The target is an HPt domain-containing protein from Exiguobacterium.

Target sequence: MPFFNEKKLAELRLIAGGDDVFLQKIGETYIAQFDRKFPELKEAVEAKDAEQTEKLAHLLKGASYSVAADDLADDFELLEKEAETGSVENAAGVLTRIEDCMTGFRKTWLNVFLEKKQ

Starting minibinder sequence: MSRAELEALERALERRLRTLRRLKRAVHEILANTDPGSPEYAELKREAEQLLRRIERQIRRAKRALRRVRRAM

Here is the predicted structure of the unmutated complex.
Amino acid sequence: MPFFNEKKLAELRLIAGGDDVFLQKIGETYIAQFDRKFPELKEAVEAKDAEQTEKLAHLLKGASYSVAADDLADDFELLEKEAETGSVENAAGVLTRIEDCMTGFRKTWLNVFLEKKQ
Amino acid sequence: MSRAELEALERALERRLRTLRRLKRAVHEILANTDPGSPEYAELKREAEQLLRRIERQIRRAKRALRRVRRAM
């Protein structure tokens, strides 16, 4: 799966003991956090507020790791590292890529983990 | 059980303990990476704590089994 660290995903399934309830909960939590915070991150980038960009990118990076979404986490790390230098010059392209990846994440998370529910 | 079978069981139990310890750390990292001010945090924490209790029981069982195997060797 293009958005996921497969090793971490396998470990998350072992944590759940083959029951996807915990996986569903962490995915739902991530989506809710993304939906609240990503608009704030976009506004911070638009305002060229590097301090706020760094803080929000750091938060969303950690959240992305929690759901084994390492590609998303890597993109938030790029935003965080640039913003740490005081710059958001390259952020717009990274934000677009994150939006595209998140569209795929929502679809993949629901399909892969909820397909086993009857 | 033969010496070879006991040695294989010992290695399997050691691998199981390493896996269980990694899973324990992963659950703690999930909580550490979740905003405690978020509305979802309390329920996630409750689920994580339930899983941690199960993981700890499995660690204790594997440790007891490993001790028995080593005594038999």
């Amino acid at each position: 799966m293009p958005f996921f660290n497969e090793k971490k995903l396998a470990e998350l399934r072992l944590i759940a003991g083959g029951d996807d309830v915990f996986l569903q909960k962490i995915g739902e939590t991530y989506i809710a956090q993304f939906d609240r915070k990503f608009p704030e991150l976009k506004e911070a980038v638009e305002a060229k507020d590097a301090e706020q960009t760094e803080k929000l990118a750091h938060l969303l990076k950690g959240a992305s790791y929690s759901v084994a979404a390492d590609d998303l986490a890597d993109d938030f790390e790029l935003l965080e590292k640039e913003a740490e230098t005081g710059s958001v010059e390259n952020a717009a392209g990274v934000l677009t890529r994150i939006e595209d990846c998140m569209t795929g994440f929502r679809k993949t998370w629901l399909n892969v983990f909820l397909e086993k529910k009857q | 059980m033969s010496r070879a079978e006991l040695e294989a069981l010992e290695r399997a139990l050691e691998r199981r303990l390493r896996t269980l310890r990694r899973l324990k750390r992963a659950v703690h990292e999930i909580l550490a990476n979740t905003d405690p001010g978020s509305p979802e945090y309390a329920e996630l924490k409750r689920e994580a704590e339930q899983l941690l209790r199960r993981i700890e029981r499995q660690i204790r069982r594997a440790k007891r089994a490993l001790r028995r195997v080593r005594r038999a060797m």

All structures and outcomes here are computed predictions, and none has been measured.

## Variant 1: Leu44 to Ala

What happens when Leu44, in the binder's second helix, is shortened to Ala? Predicted binding is weaker than for the starting design, which remains the baseline. The leucine rests against target Lys25 and Ile26, whereas the alanine variant cannot be placed reliably on the target. A lone methyl group probably leaves too much of this space unfilled.

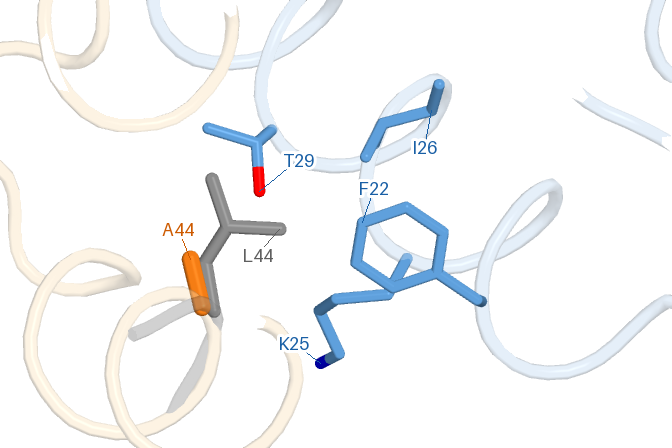
Leu44 to Ala, overlaid on the baseline pose, with the old side chain gray, the new one orange, and target Phe22, Lys25, Ile26 and Thr29 blue. These views use one predicted model apiece and draw its polar contacts as dashes; a bond that most other predictions lack is treated as absent in the text.

## Variant 2: Glu40 to Asp

Does changing Glu40 to Asp in the binder's second helix matter, given that the charge is kept? It does, and predicted binding weakens. Glu40 lies against target Thr29 and Ala32 and forms a salt bridge with target Arg36. With aspartate, which is one methylene shorter, no dependable binding arrangement emerges. This suggests that charge is not enough without reach.

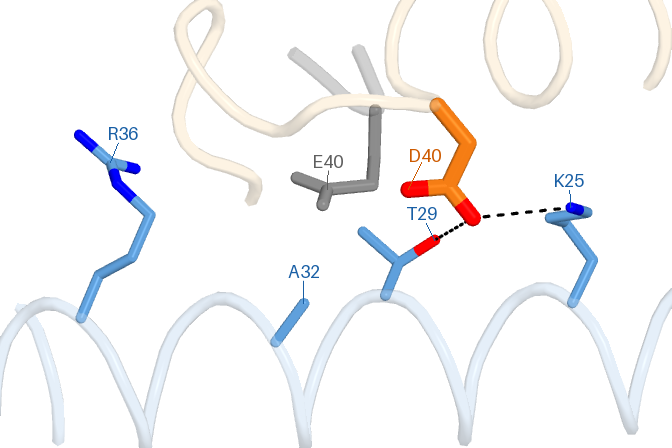
Glu40 to Asp, with target Lys25, Thr29, Ala32 and Arg36.

## Variant 3: Arg22 to Glu

What does a charge reversal, Arg22 to Glu, do in the binder's first helix? It leaves predicted binding about the same, and the baseline keeps arginine. A salt bridge with target Glu11 gives way to one with target Lys8, while binder Arg16 takes over the pairing with Glu11.

Elsewhere, binder Val27 gains contact with target Phe22, binder Leu23 loses target Ile15, and binder Arg15 comes near the like charge of target Lys7. The gains and losses may roughly cancel.

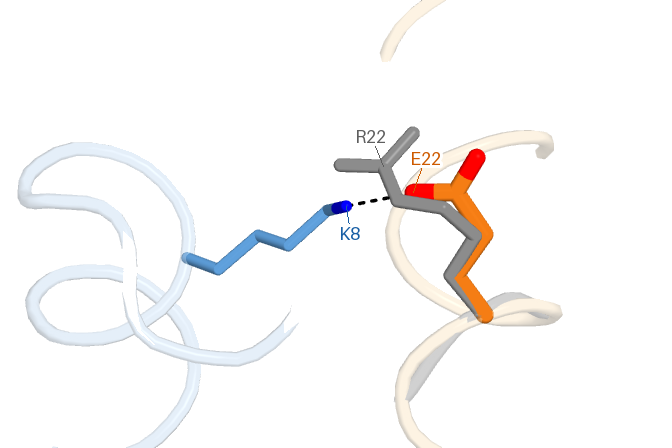
Arg22 to Glu beside target Lys8, with the old binder overlaid on the new pose.

## Variant 4: Ala26 to Met

How does the binder respond to Ala26 to Met in its first helix? Predicted binding is stronger, and this variant becomes the baseline. Alanine has no consistent contact with the target, but methionine reaches target Lys8, Glu11, Leu12 and Ile15. Its long, flexible, nonpolar side chain likely fills unused space, covering both the hydrophobic residues and the carbon stems of the charged ones.

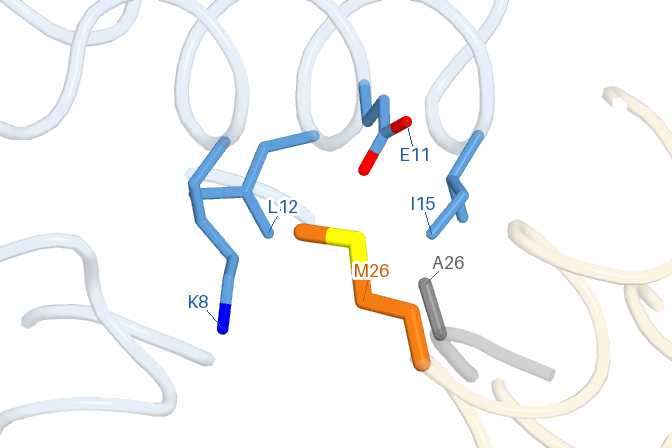
Ala26 to Met, with target Lys8, Glu11, Leu12 and Ile15.

## Variant 5: Ile30 to His

What follows from Ile30 to His, one turn farther along that binder helix? Predicted binding is much weaker, so isoleucine stays. In the baseline it touches target Ile26, while the histidine variant has no reliably predicted placement. A flat, polar ring is probably a poor substitute for a branched hydrocarbon here, since burying its nitrogens without hydrogen-bond partners is costly.

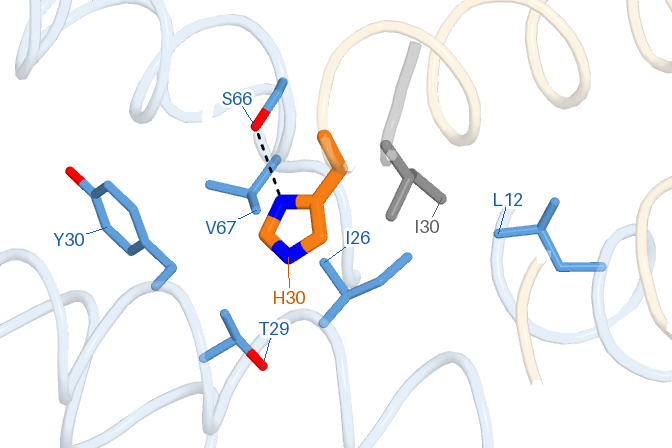
Ile30 to His, with target Leu12, Ile26, Thr29, Tyr30, Ser66 and Val67.

## Variant 6: Leu23 to Phe

What comes of adding an aromatic ring to the binder's first helix with Leu23 to Phe? There is little change in predicted binding, and the substitution is set aside. Leucine meets target Glu11, Leu14 and Ile15; phenylalanine keeps Leu14 and Ile15. Binder Glu47 also loses touch with target Phe22. The ring seems to serve this hydrophobic patch about as well as leucine.

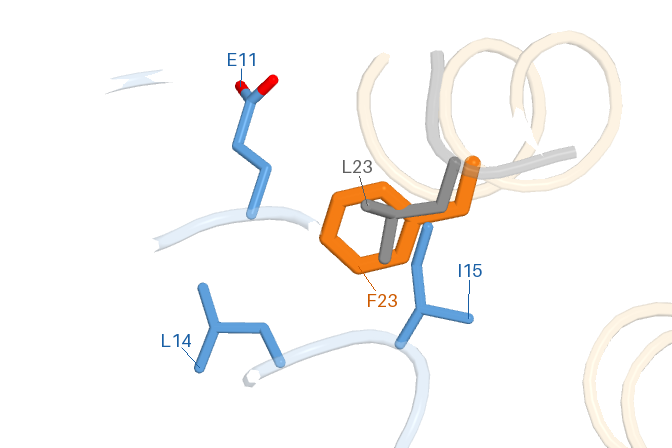
Leu23 to Phe, with target Glu11, Leu14 and Ile15.

## Variant 7: Ser38 to Gln

Does Ser38 to Gln, in the loop between the binder's helices, make a difference? Predicted binding is essentially unchanged, and serine is retained. Serine only grazes target Arg36, whereas the longer glutamine lies against target Gln33. Contact between flexible polar side chains may gain little over their interactions with water.

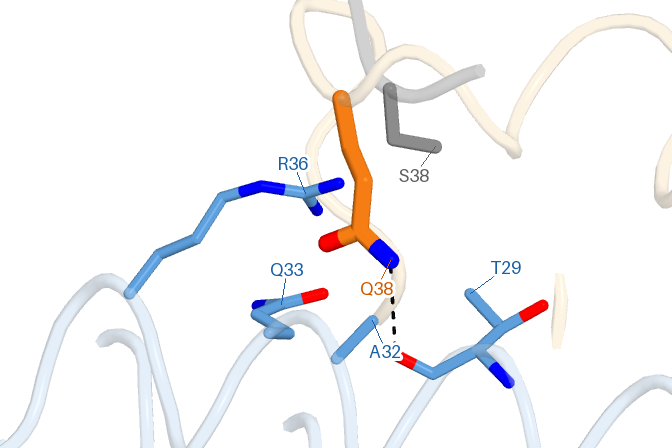
Ser38 to Gln, with target Thr29, Ala32, Gln33 and Arg36.

## Variant 8: Glu40 to Tyr

How does the binder fare with Glu40 to Tyr? The result is far weaker predicted binding, so the baseline stands. In this baseline, the glutamate's steady contact is with target Thr29. With tyrosine, the binder's position on the target becomes uncertain. The bulky ring may fit poorly, and losing a negative charge near target Lys25 and Arg36 may add to the cost.

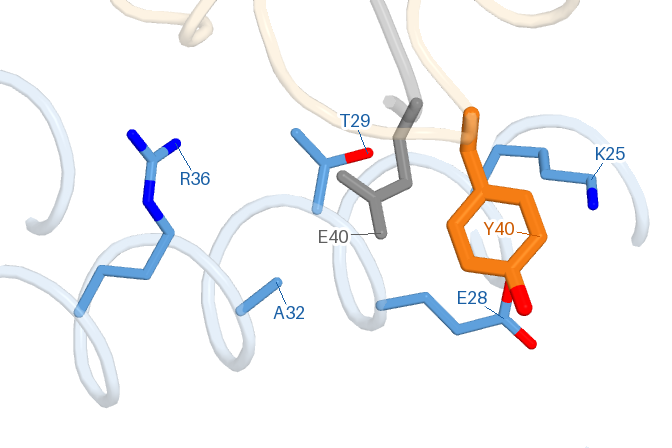
Glu40 to Tyr, with target Lys25, Glu28, Thr29, Ala32 and Arg36.

## Variant 9: Glu40 to Asp alongside Met26

What does Glu40 to Asp do now that the binder carries Met26? Once again predicted binding is weaker, and glutamate stays. This time the aspartate forms a salt bridge with target Lys25, but the glutamate's contact with target Thr29 is gone. The new charge pair apparently does not make up for the shorter reach.

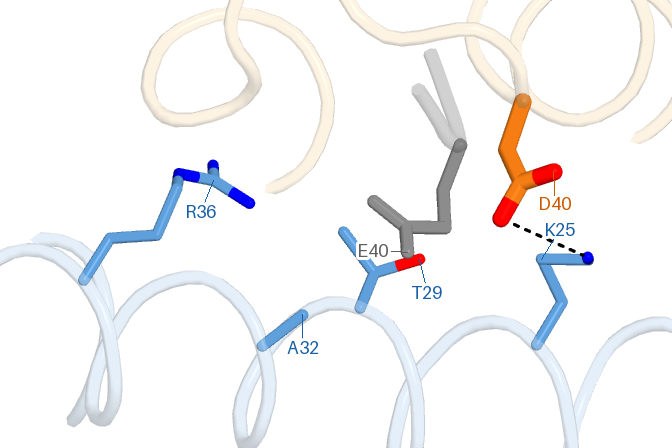
Glu40 to Asp, with target Lys25, Thr29, Ala32 and Arg36.

## Variant 10: Leu23 to Met

What is the effect of an unbranched side chain, Leu23 to Met, in the binder's first helix? Predicted binding holds roughly level, and leucine remains. Like phenylalanine, methionine keeps target Leu14 and Ile15 while giving up target Glu11. Together, these variants suggest that contact with Glu11 is dispensable from this position.

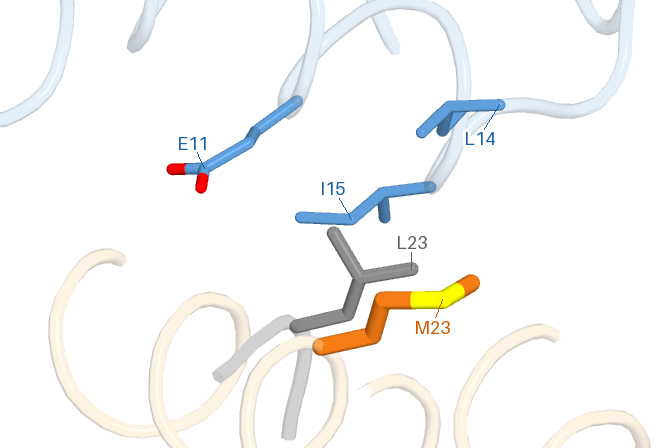
Leu23 to Met, with target Glu11, Leu14 and Ile15.

## Variant 11: Ala42 to Gly

What if Ala42 to Gly removes a methyl group from the binder's second helix? Predicted binding is neither clearly stronger nor weaker, and alanine is kept. Neither residue has a lasting contact with the target. Glycine generally makes helices less stable, but no such cost shows in this outcome.

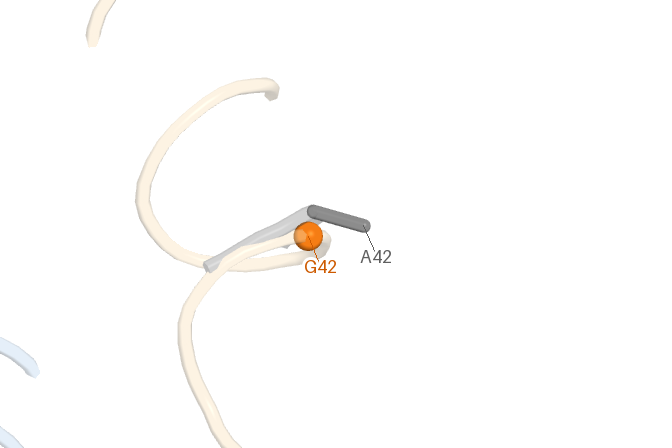
Ala42 to Gly, with no target residue near enough to be drawn.

## Variant 12: Glu40 to Thr

Where does Glu40 to Thr, a short and neutral replacement, leave the binder? Its predicted binding is weaker than the baseline's, so the substitution is dropped. Threonine hydrogen-bonds to target Thr29, which glutamate lay against. Meanwhile binder Asp35 gains a salt bridge with target Arg36 and loses its backbone hydrogen bond to target Gln33. Taken with aspartate and tyrosine, this suggests that the position favors glutamate's combination of length, flexibility and charge.

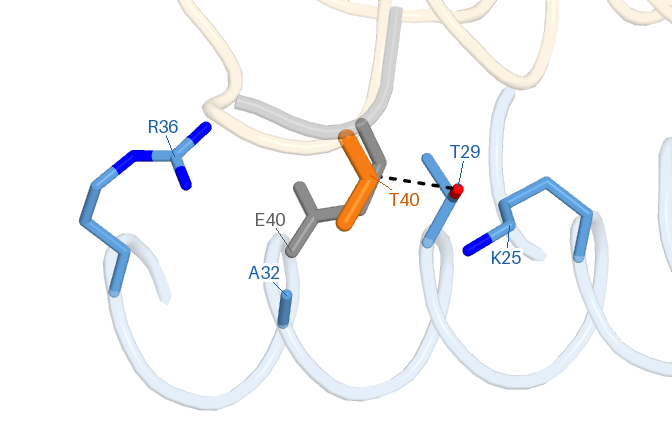
Glu40 to Thr, with target Lys25, Thr29, Ala32 and Arg36.

## Variant 13: Leu51 to Pro

What results from Leu51 to Pro within the binder's second helix? Predicted binding is much stronger, making this the new baseline. Leucine touches target Ile15 and Phe22, while proline touches only Phe22. Elsewhere, binder Asp35 gains a salt bridge with target Lys37, binder Glu47 meets target Lys25, and binder Arg54 hydrogen-bonds to the backbone of target Leu14. Binder Ile30 loses contact with target Ile26.

Proline lacks a backbone amide hydrogen and often bends a helix. The benefit may therefore come from how the helix sits against the target, more than from proline's own contact.

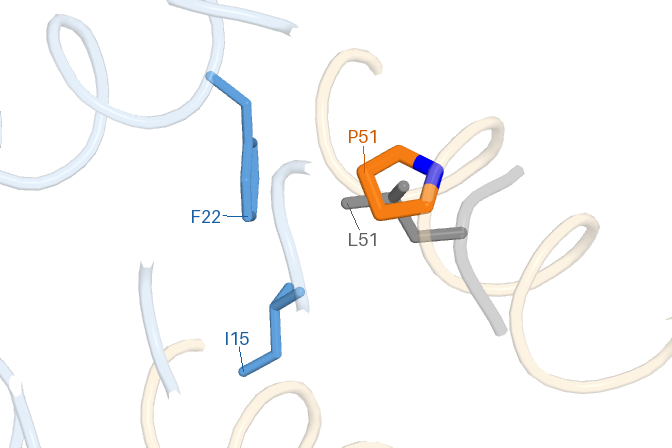
Leu51 to Pro, with target Ile15 and Phe22.

## Variant 14: Pro51 to Phe

How does Pro51 to Phe compare at the same binder position? It weakens predicted binding, so proline is carried forward. Phenylalanine adds target Ile15 to the Phe22 contact, and binder Val27 and Ile30 pick up target Phe22 and Ile26, respectively. However, binder Asn33 and Arg54 lose their hydrogen bonds to the backbones of target Gly62 and Leu14, and binder Glu47 parts from target Lys25. This fits the idea that proline helps by positioning other residues.

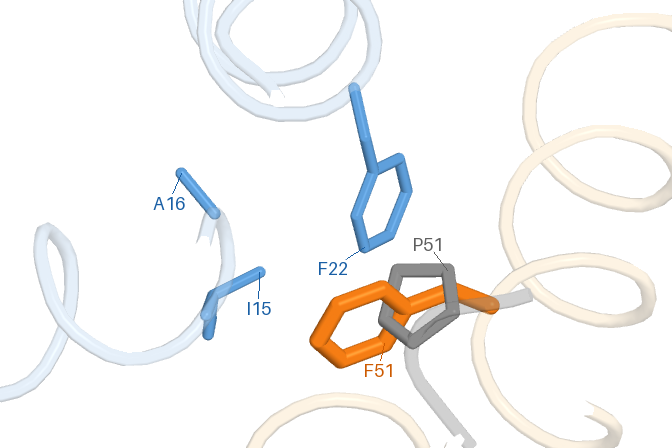
Pro51 to Phe, with target Ile15, Ala16 and Phe22.

## Variant 15: Glu47 to Leu

What happens when Glu47 to Leu trades a charge for a hydrocarbon in the binder's second helix? Predicted binding strengthens, and the baseline takes on Leu47. Leucine keeps the contacts with target Phe22 and Lys25 and adds target Val21, a largely nonpolar surface that probably suits it better than it suits a carboxylate.

Binder Ile30 also gains target Ile26 and Ser66. Binder Asn33 gains target Ala63 but loses hydrogen bonds to target Ser66 and the Gly62 backbone, and the salt bridge from binder Asp35 to target Lys37 disappears.

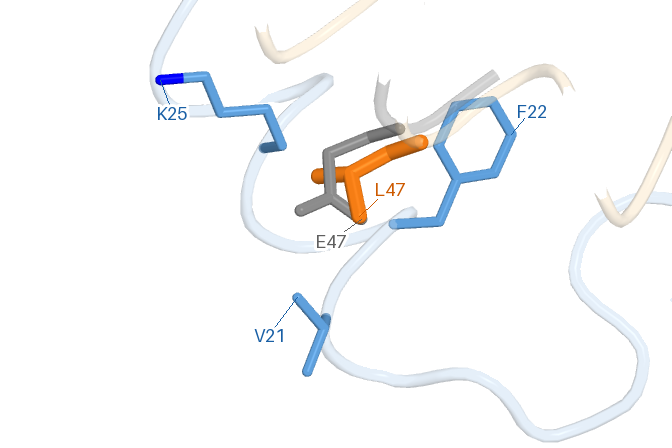
Glu47 to Leu, with target Val21, Phe22 and Lys25.

## Variant 16: Leu23 to Val

What does a smaller side chain, Leu23 to Val, do in the binder's first helix? Predicted binding comes out weaker, and leucine stays. Both residues touch target Glu11, Leu14 and Ile15, so the local contacts do not explain the result, although the distant binder Thr34 loses target Thr29. Valine is shorter and less suited to helices than leucine, methionine or phenylalanine, and either trait could contribute.

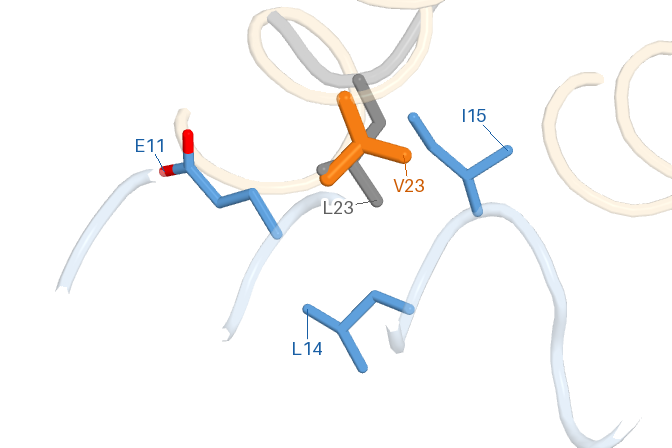
Leu23 to Val, with target Glu11, Leu14 and Ile15.

## What the target wants from a binder

The best design is variant 15, which combines Ala26 to Met, Leu51 to Pro and Glu47 to Leu. Its interface is modelled with confidence, and its predicted binding is much stronger than that of the starting design.

Final sequence: MSRAELEALERALERRLRTLRRLKRMVHEILANTDPGSPEYAELKRLAEQPLRRIERQIRRAKRALRRVRRAM

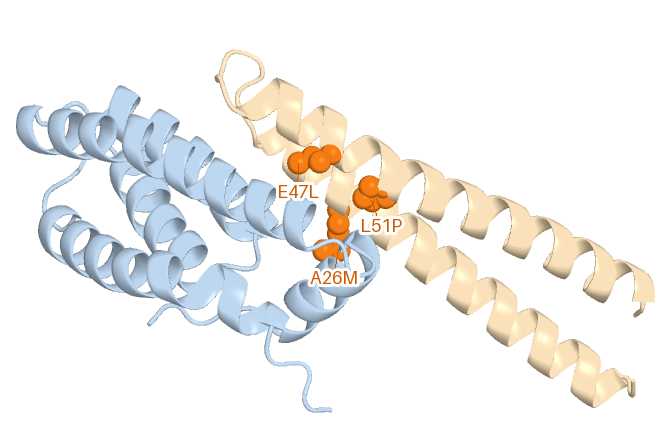
The final complex, with the target pale blue, the binder pale orange, and the substituted side chains Met26, Leu47 and Pro51 as orange spheres.

The predictions favor nonpolar coverage of target Leu12, Leu14, Ile15, Val21, Phe22 and Ile26. On the binder's first helix, that means a long side chain such as methionine at position 26, isoleucine at 30, and leucine at 23, where methionine or phenylalanine does about as well. On the second helix, it means leucines at 44 and 47, with proline at 51, which may help binder Arg54 reach the backbone of target Leu14 and Ile15.

At the polar end of the interface, the predictions favor glutamate at binder position 40, which in the final design lies against target Thr29 and Ala32 and pairs with target Arg36. Binder positions 22, 38 and 42 each tolerate the one substitution tried.

The changes predicted to weaken binding, and so best avoided, are shrinking binder Leu44 to Ala or Leu23 to Val, placing histidine at 30, replacing Glu40 with aspartate, threonine or tyrosine, and using leucine or phenylalanine in place of Pro51.